Design review of an antibody Fv against the eIF4G2 MI domain

The target was the MI domain of human eukaryotic translation initiation factor 4 gamma 2. Its site was a mostly helical surface that mixed hydrophobic side chains with polar and acidic ones.

Target sequence: ELLKLTETVVTEYLNSGNANEAVNGVREMRAPKHFLPEMLSKVIILSLDRSDEDKEKASSLISLLKQEGIATSDNFMQAFLNVLDQCPKLEVDIPLVKSYLAQFAARAIISELVSISELAQPLE

Starting antibody: VH: EVQLVQSGAEVKKPGSSVKVSCKASGYNALYIPIHWVRQAPGQGLEWIGEILLKSASTKYNQKFKDRATLTVDKSTSTAYMELSSLRSEDTAVYYCARPYGFLLYEGFAVWGQGTLVTVSS VL: DIQMTQSPSSVSASVGDRVTITCKASQSVYDFLAWYQQKPGKSPKLLIYKTSNLASGVPSRFSDSGSGTDFTLTISSLQPEDFATYFCQQLYSDSLTFGGGTKVEIK

This is the structural model for those sequences.
């Protein structure tokens, strides 16, 4: 299943830092474009119980997927809002999830994946 | 509450165009694509395309690519589907639909009420 | 485009009957399949999404199975409100497609 493949690719990337191998793994999934919001959601979620450095690696992968033409800014926004909607459930195990998501948003702005105006309304 | 409200029924002549509106409610409306689906009398469902209100990004079923145009008015959260060069075969109920959340694979949980378009001489 | 073939086109059944509807895809759609119920004059209603996930408010007598190309919808004990037309839909490809429908009628 595509979600299981995503978990494998992302987990190996967060452990190794090998960005080229991660991008190749994503390409080999041959996932439809409609799966990208779910894939990016999983990249964010899998990093939440990991180190700050691994969360930065997760942000870097998302930016690289955009650079490679695999993902779009719209895909990131959909994924980010999808994870934000899950915060009540995620907070049970990850109390700082809202803070971590704010950091994901900040890194996305810095890398020009999204603009400040695109994020301001959903974040309130 | 998440709702999709469509414009009223239309009667059109062959060769003309029709433009159906779909007003979306809820703050997430800009970030979740609106899909268009039609159903000819006694027939199944046929996907026409989708549009994301935020970016106006579109995808089309190749069957309709040359005749269908999807547009948005972001300020009113309204999507539009225009079908040109109408034929009698285009007589159908036209629906807008979307997932409840941000993932398409959750299926179309929200549908408009449908707009009957009748094409007759 | 991925073609979705539903069978049967119609079925006559009585209240309490078990009803099974099949849907076949022309190529693998993995588990990205949804089922809808439609009553005359009404919009379709989502029953099941991403195979095996019941939509909110859908009774547990509805279930599905399958992956890849072969899928089934089962109504374990047909109720009066279940007489309707049912459609499958693949959500895998960039061009979404529906099955032709199965009408469940009173015997």
């Amino acid at each position: 299943e595509l979600l299981k493949l995503t978990e494998t690719v992302v987990t190996e990337y967060l452990n190794s830092g090998n960005a080229n191998e991660a991008v190749n793994g994503v390409r080999e999934m041959r996932a439809p474009k409609h799966f990208l919001p779910e894939m990016l959601s999983k990249v964010i979620i899998l990093s939440l119980d990991r180190s700050d450095e691994d969360k930065e690696k997760a942000s870097s992968l998302i930016s690289l997927l955009k650079q490679e033409g695999i993902a779009t800014s719209d895909n990131f926004m959909q994924a980010f809002l999808n994870v934000l909607d899950q915060c009540p459930k995620l907070e049970v195990d990850i109390p700082l999830v809202k803070s971590y998501l704010a950091q994901f948003a900040a890194r996305a702005i810095i890398s020009e994946l999204v603009s400040i105006s695109e994020l301001a309304q959903p974040l309130e | 509450e998440v709702q999709l409200v469509q414009s009223g029924a239309e009667v059109k002549k062959p060769g003309s165009s029709v433009k159906v509106s779909c007003k979306a409610s809820g703050y997430n409306a800009l970030y979740i694509p609106i899909h268009w689906v039609r159903q000819a009398p006694g027939q199944g469902l046929e996907w026409i395309g989708e549009i994301l209100l935020k970016s106006a990004s579109t995808k089309y079923n190749q069957k309709f690519k040359d005749r269908a145009t999807l547009t948005v008015d972001k300020s009113t959260s309204t999507a539009y589907m225009e079908l040109s060069s109408l034929r009698s075969e285009d007589t159908a109920v036209y629906y807008c639909a979307r997932p409840y959340g941000f993932l398409l694979y959750e299926g179309f949980a929200v549908w408009g009420q449908g707009t009957l378009v009748t094409v007759s001489s | 485009d991925i073609q979705m073939t539903q069978s049967p086109s119609s079925v006559s059944a009585s209240v309490g009957d078990r009803v099974t509807i099949t849907c076949k895809a022309s190529q693998s759609v993995y588990d990205f399949l949804a089922w809808y119920q439609q009553k005359p004059g009404k919009s379709p209603k989502l029953l099941i999404y991403k195979t095996s996930n019941l939509a909110s408010g859908v009774p547990s007598r509805f279930s599905d199975s399958g992956s890849g190309t072969d899928f089934t919808l089962t109504i374990s004990s047909l109720q009066p409100e279940d007489f309707a037309t049912y459609f499958c839909q693949q959500l895998y490809s960039d061009s979404l497609t529906f099955g032709g429908g199965t009408k469940v009628e009173i015997k």

Numbering is sequential along each chain and follows no antibody scheme. All structures and changes in binding were computed, and none was confirmed by measurement.

At the start, heavy-chain Tyr31 lay against target Met77, Leu81 and Pro122, while the third heavy-chain loop reached from target His34 to Asn82. The light chain contacted target Leu2 and residues between Pro32 and Glu38. Each step made replacements in the best design so far, the incumbent.

In step 1, heavy-chain F102L and L103N gave a predicted poorer binder than the starting design. Position 102 lost target Gln78, and position 103 exchanged packing against target Pro37, Glu38 and Asn82 for a hydrogen bond to Asn82. Reduced packing may explain the result, although neither replacement was tested alone.

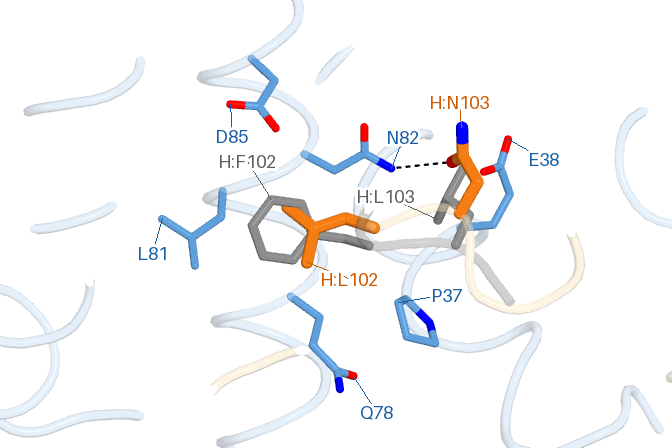
Heavy-chain F102L and L103N near target Pro37, Glu38, Gln78 and Asn82, with old side chains gray, new ones orange and target residues blue. The close-ups each come from a single predicted structure, whose polar contacts are dashed; a bond that most other predictions lack is treated as absent in the text.

In step 2, heavy-chain K54G and L103N improved the predicted interface, and this variant became the incumbent. Glycine gave up a salt bridge to target Glu118, and asparagine only grazed target Glu38 and Asn82. However, heavy-chain Asn28 and Ser57 gained hydrogen bonds to target Asp85 and Asp74, respectively, and heavy-chain Leu30 met target Gln121. A flexible glycine may have let the neighboring loops settle more favorably.

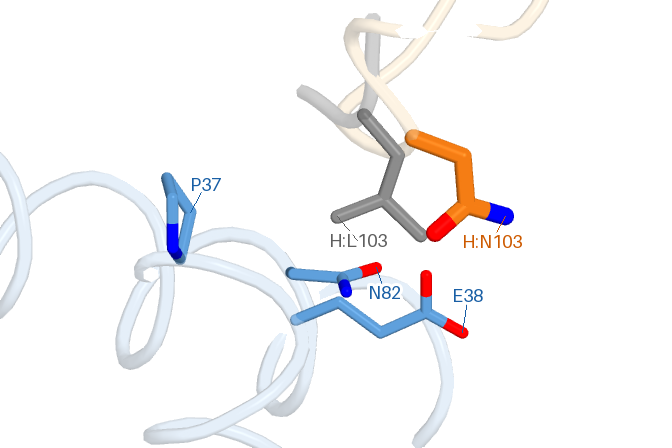
Heavy-chain L103N beside target Pro37, Glu38 and Asn82.

The step 3 variant, heavy-chain F102L with Y105D, was predicted to perform worse than the incumbent. Leucine kept the phenylalanine's partners. Aspartate, however, replaced a tyrosine that lay against target Phe35 and hydrogen-bonded to Glu38, putting a negative charge beside that glutamate. Repulsion probably contributed.

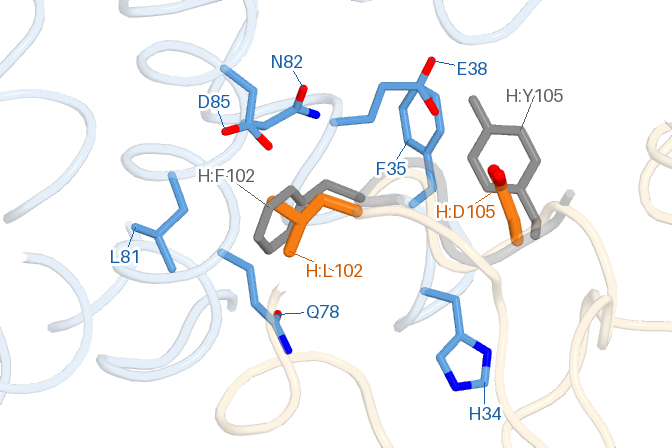
Heavy-chain F102L and Y105D with target Phe35, Glu38, Leu81 and Asn82.

With heavy-chain L52I and L53P and light-chain L33F, step 4 was expected to bind about as well as the incumbent, which stayed. Isoleucine preserved the packing against target Asp74, and the other two positions had no stable target contact before or after.

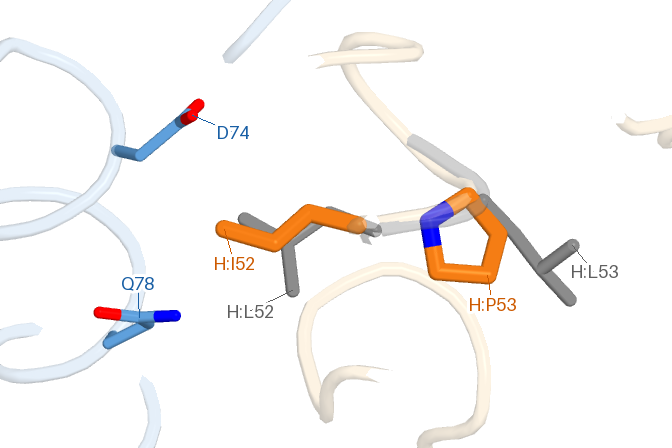
Heavy-chain L52I and L53P near target Asp74 and Gln78.

Modeling of step 5 suggested that light-chain F32L and L91V slightly loosened binding. Position 32 lost target Leu2 along with its aromatic ring, and position 91 lost a marginal contact with target His34. The smaller side chains apparently fell short of the surface.

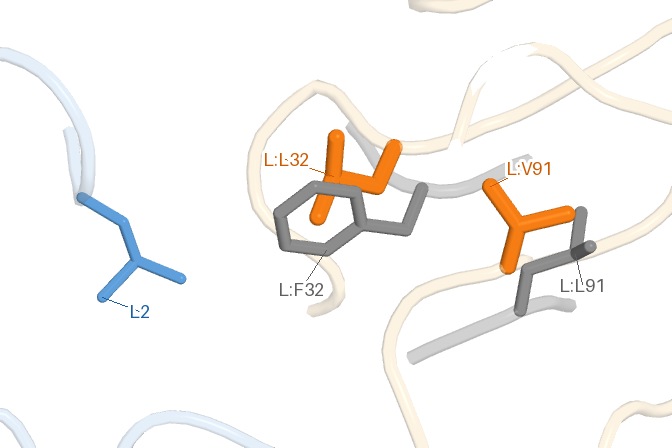
Light-chain F32L and L91V with target Leu2.

Grafting heavy-chain Y31F and F102L onto the incumbent in step 6 loosened its predicted grip. Position 31 kept its backbone hydrogen bond to target Gln78 but stopped packing against it, and its loop lost contacts with target Asp85 and Gln121. Leucine at 102 kept the same partners, yet its presence in another losing variant hinted that a ring fitted better.

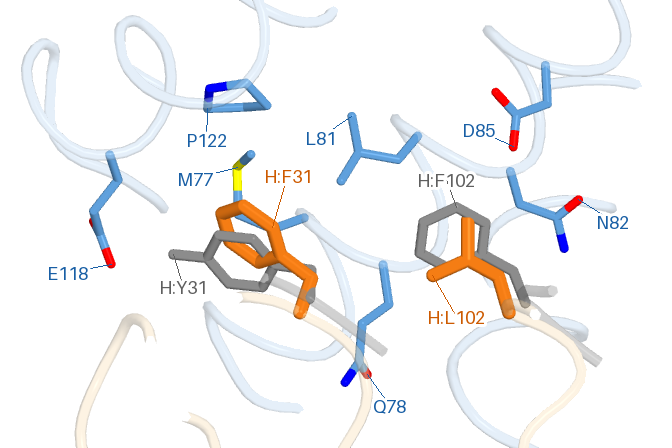
Heavy-chain Y31F and F102L with target Met77, Gln78, Leu81 and Pro122.

In step 7, heavy-chain E50T and light-chain F32M made a predicted poorer binder. The shorter threonine lost the glutamate's hydrogen bond to target His34, and methionine did not maintain the ring's contact with target Leu2. Either loss could have mattered.

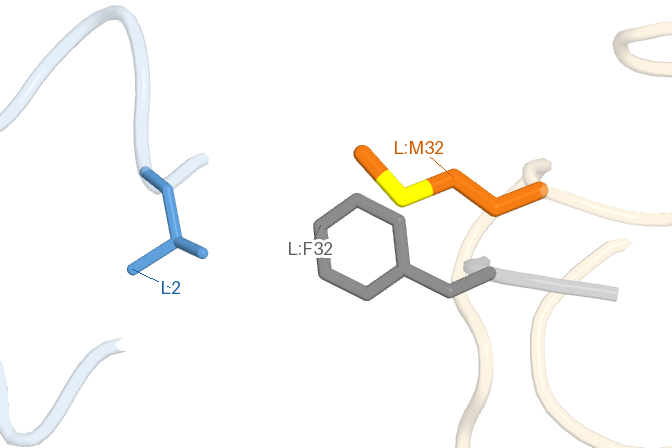
Light-chain F32M beside target Leu2.

In step 8, heavy-chain Y31N and L52R with light-chain L91Y made the computed interface far worse. The old tyrosine had covered target Met77, Gln78, Leu81 and Pro122, and heavy-chain Leu52 had rested on target Asp74. The variant could not be placed reliably on the target, so no new contacts were available to explain the result.

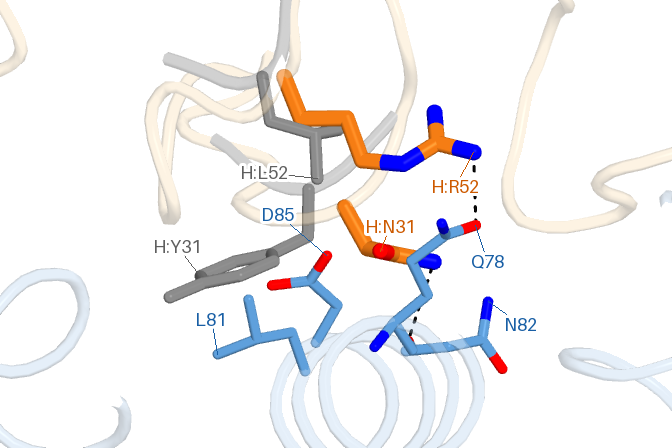
Heavy-chain Y31N and L52R near target Gln78, Leu81, Asn82 and Asp85, with the old binder laid onto the new pose.

The step 9 variant, heavy-chain L52I and L53P with light-chain L91D, was predicted to perform slightly better and became the incumbent. Where leucine had only brushed target His34, aspartate packed against it and made a backbone hydrogen bond, although heavy-chain Glu50 lost its own bond to that histidine. The heavy-chain pair had been part of a neutral result in step 4, which pointed tentatively to the aspartate.

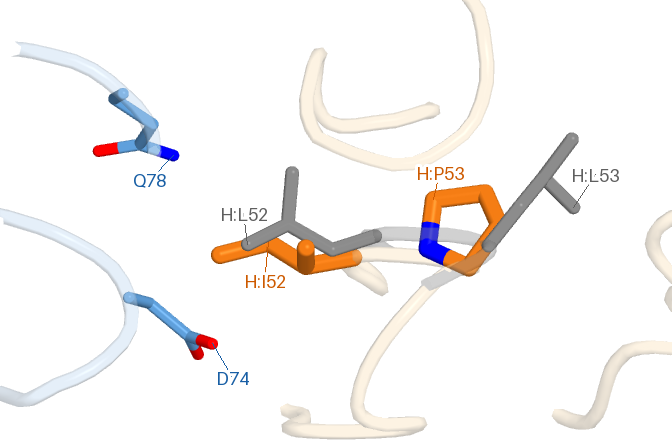
Heavy-chain L52I and L53P beside target Asp74 and Gln78.

With heavy-chain L30D and Y31K, step 10 was expected to bind far more weakly than the incumbent. Aspartate surrendered the leucine's packing against target Gln121 and Pro122. Lysine formed salt bridges with target Asp74 and Glu118 but also lost Pro122. Burying charges means stripping away their water, and the new salt bridges may not have repaid that cost or the lost packing.

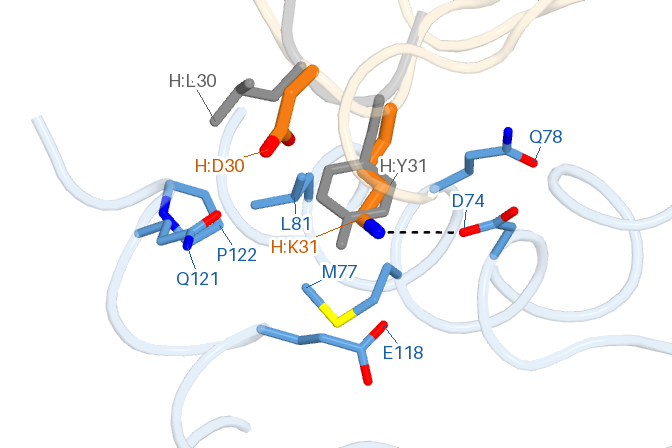
Heavy-chain L30D and Y31K with target Asp74, Glu118, Gln121 and Pro122.

Modeling of step 11 suggested that heavy-chain Y31W with light-chain F32H and D91T greatly weakened binding. Tryptophan reached target Asp74 and Glu118 but left Pro122, histidine lost target Leu2 and Pro32, and threonine scarcely reached target His34. The antibody also shifted, perhaps to accommodate the larger ring.

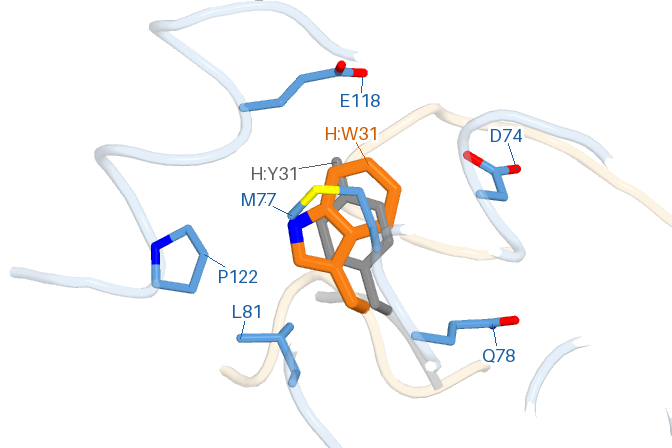
Heavy-chain Y31W among target Asp74, Met77, Leu81, Glu118 and Pro122.

Adding heavy-chain Y105D and light-chain D91Y in step 12 loosened the incumbent's predicted grip. The new light-chain tyrosine preserved the contacts with target His34. The heavy-chain aspartate was the likelier cause, since it again lost target Phe35 and sat near the like charge of Glu38.

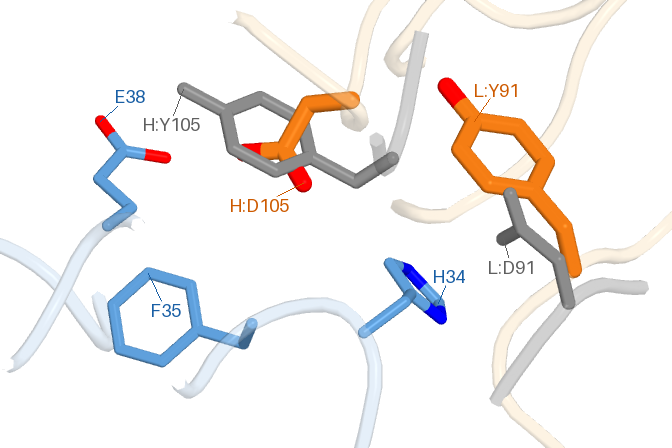
Heavy-chain Y105D and light-chain D91Y with target His34, Phe35 and Glu38.

In step 13, heavy-chain Y100L and light-chain S95T gave a predicted better binder, which became the incumbent. Neither position touched the target consistently, before or after. Elsewhere, heavy-chain Glu50 gained a salt bridge to target Lys33 and a hydrogen bond to His34, and heavy-chain Leu104 packed against that histidine, while light-chain Asp91 lost its backbone bond to it. The benefit was presumably indirect, through the positioning of the loops.

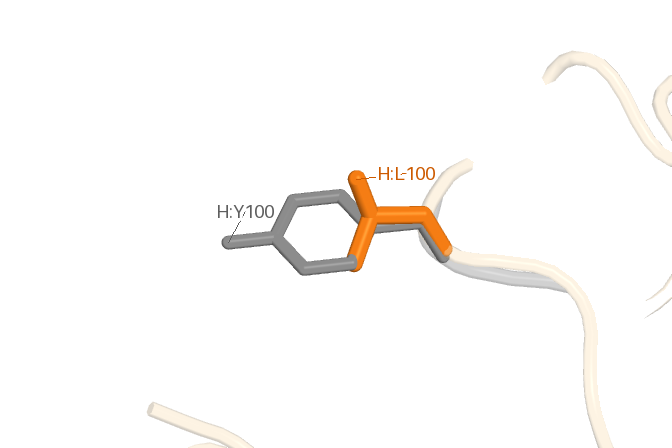
Heavy-chain Y100L, with no target residue close enough to be drawn.

In step 14, heavy-chain L104Y with light-chain L33F and L96F worsened the predicted interface. Tyrosine kept the leucine's partners and added a hydrogen bond to target Gln78. Light-chain position 96 stayed on target His34, and position 33 remained out of contact. However, heavy-chain Glu50 lost its bonds to target Lys33 and His34, suggesting that the added bulk disturbed this region.

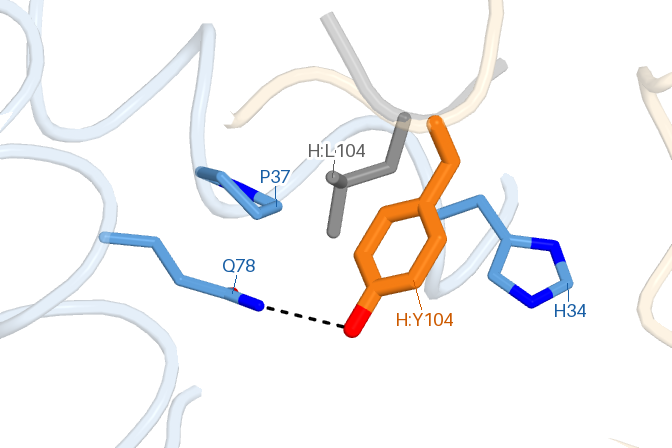
Heavy-chain L104Y with target His34, Pro37 and Gln78.

The step 15 variant, heavy-chain Y31V and I52S with light-chain Y92M, was predicted to perform far worse. Valine kept the backbone bond to target Gln78 but lost Asp74 and Met77, and serine hardly reached Asp74. Methionine still lay on target Pro32 but lost the tyrosine's hydrogen bond to the backbone of target Arg30. These losses probably added up.

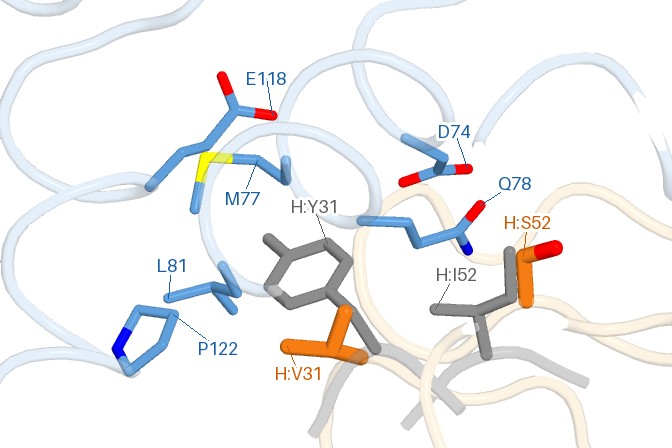
Heavy-chain Y31V and I52S near target Asp74, Met77, Gln78 and Leu81.

With heavy-chain L30S and Y105R, step 16 was expected to bind more weakly than the incumbent. Serine gave up the packing against target Gln121 and Pro122. Arginine might have paired with target Glu38, but it engaged only His34, losing the tyrosine's contacts with Phe35 and Glu38. A complementary charge did not guarantee a salt bridge.

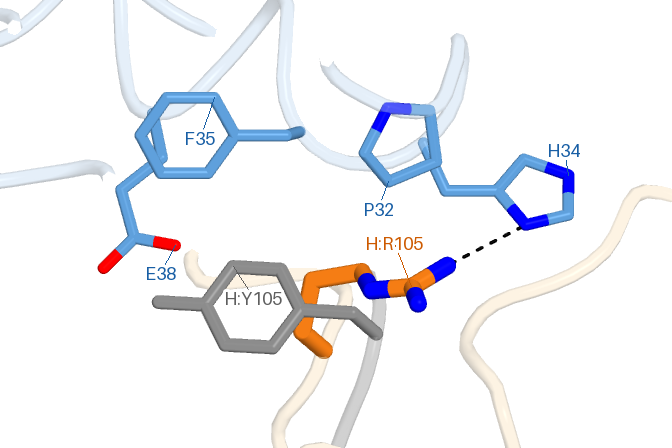
Heavy-chain Y105R with target Pro32, His34, Phe35 and Glu38.

Modeling of step 17 suggested that heavy-chain I52L and K59N with light-chain D91L loosened binding. Position 52 stayed against target Asp74, but asparagine lost the lysine's packing against target Lys33, and leucine at 91 lost the hydrogen bond to target His34. The salt bridge from heavy-chain Glu50 also disappeared, so a poorer fit around these two target residues seemed the likely cause.

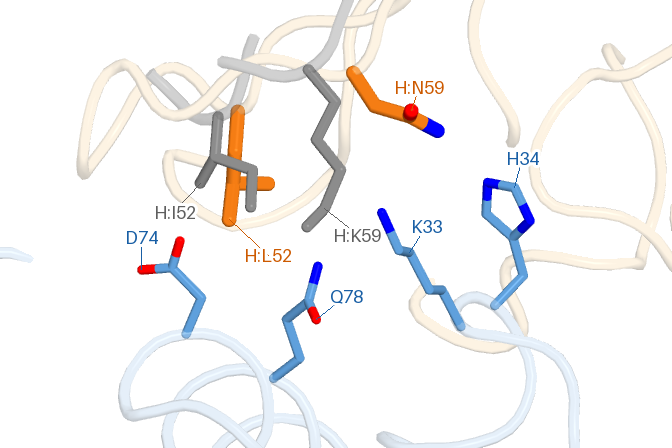
Heavy-chain I52L and K59N with target Lys33, His34 and Asp74.

Grafting heavy-chain F102L and Y105D onto the newer incumbent in step 18 loosened its predicted grip, as in step 3. Leucine lost target Gln78, while aspartate traded the tyrosine's contacts with target His34, Phe35 and Glu38 for probable repulsion from Glu38.

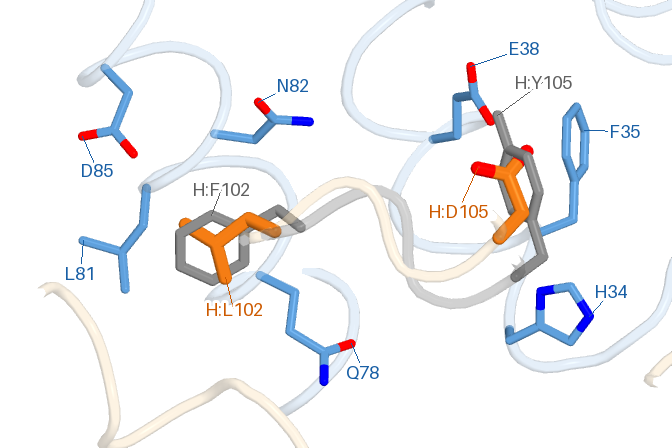
Heavy-chain F102L and Y105D near target His34, Phe35, Glu38 and Gln78.

In step 19, heavy-chain Y31P and F102N with light-chain Y92D made a far poorer binder by prediction. The antibody adopted a different pose, with proline against target Gln67 and Glu68 and asparagine without a stable partner. Aspartate bonded to target Lys33 and His34, whereas the old tyrosine had met Arg30 and Pro32. Removing both rings that lay on target Leu81 may have unseated the antibody.

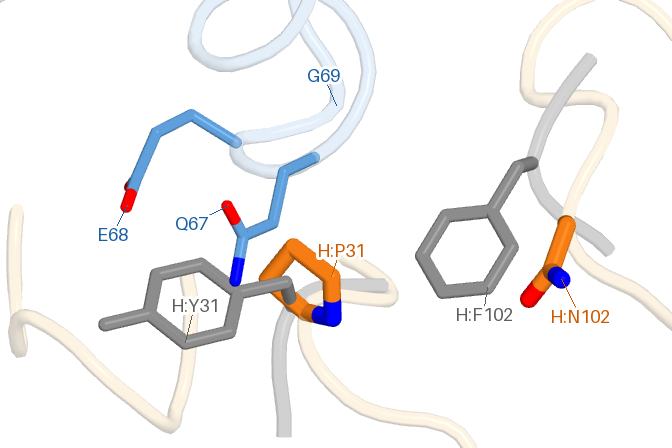
Heavy-chain Y31P and F102N near target Gln67, Glu68 and Gly69, with the old binder laid onto the new pose.

The best design was the one from step 13, which was predicted to bind far better than the start. It carried heavy-chain L52I, L53P, K54G, Y100L and L103N, and light-chain L91D and S95T.

Final antibody: VH: EVQLVQSGAEVKKPGSSVKVSCKASGYNALYIPIHWVRQAPGQGLEWIGEIIPGSASTKYNQKFKDRATLTVDKSTSTAYMELSSLRSEDTAVYYCARPLGFNLYEGFAVWGQGTLVTVSS VL: DIQMTQSPSSVSASVGDRVTITCKASQSVYDFLAWYQQKPGKSPKLLIYKTSNLASGVPSRFSDSGSGTDFTLTISSLQPEDFATYFCQQDYSDTLTFGGGTKVEIK

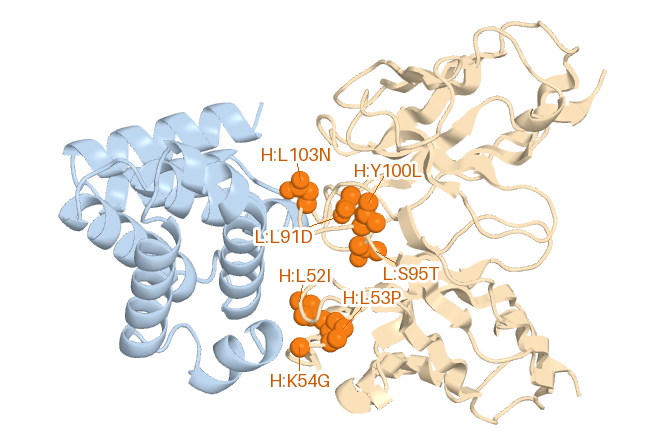
The final complex, with the target pale blue, the binder pale orange and side chains that differ from the start shown as orange spheres.

The predictions favored a binder that held two patches. Around target Met77, Gln78 and Leu81, they favored tyrosine at heavy-chain 31 and phenylalanine at 102, flanked by leucine at 30 against target Pro122 and isoleucine or leucine at 52 against target Asp74. Around target Lys33 and His34, they favored acidic hydrogen-bond partners at heavy-chain 50 and, more tentatively, light-chain 91, with leucine at heavy-chain 104. Aromatic side chains completed this patch: heavy-chain Tyr105 on target Phe35 and Glu38, and light-chain Phe32 and Tyr92 around target Pro32.

The predictions disfavored charge at heavy-chain 30, 31 or 105, loss of the contacting rings, and extra bulk at heavy-chain 104 and light-chain 96, even when new polar bonds formed. They rewarded some changes with little direct contact, namely heavy-chain Gly54 with Asn103, and heavy-chain Leu100 with light-chain Thr95. Because every step combined replacements, each preference at a single position remained an inference.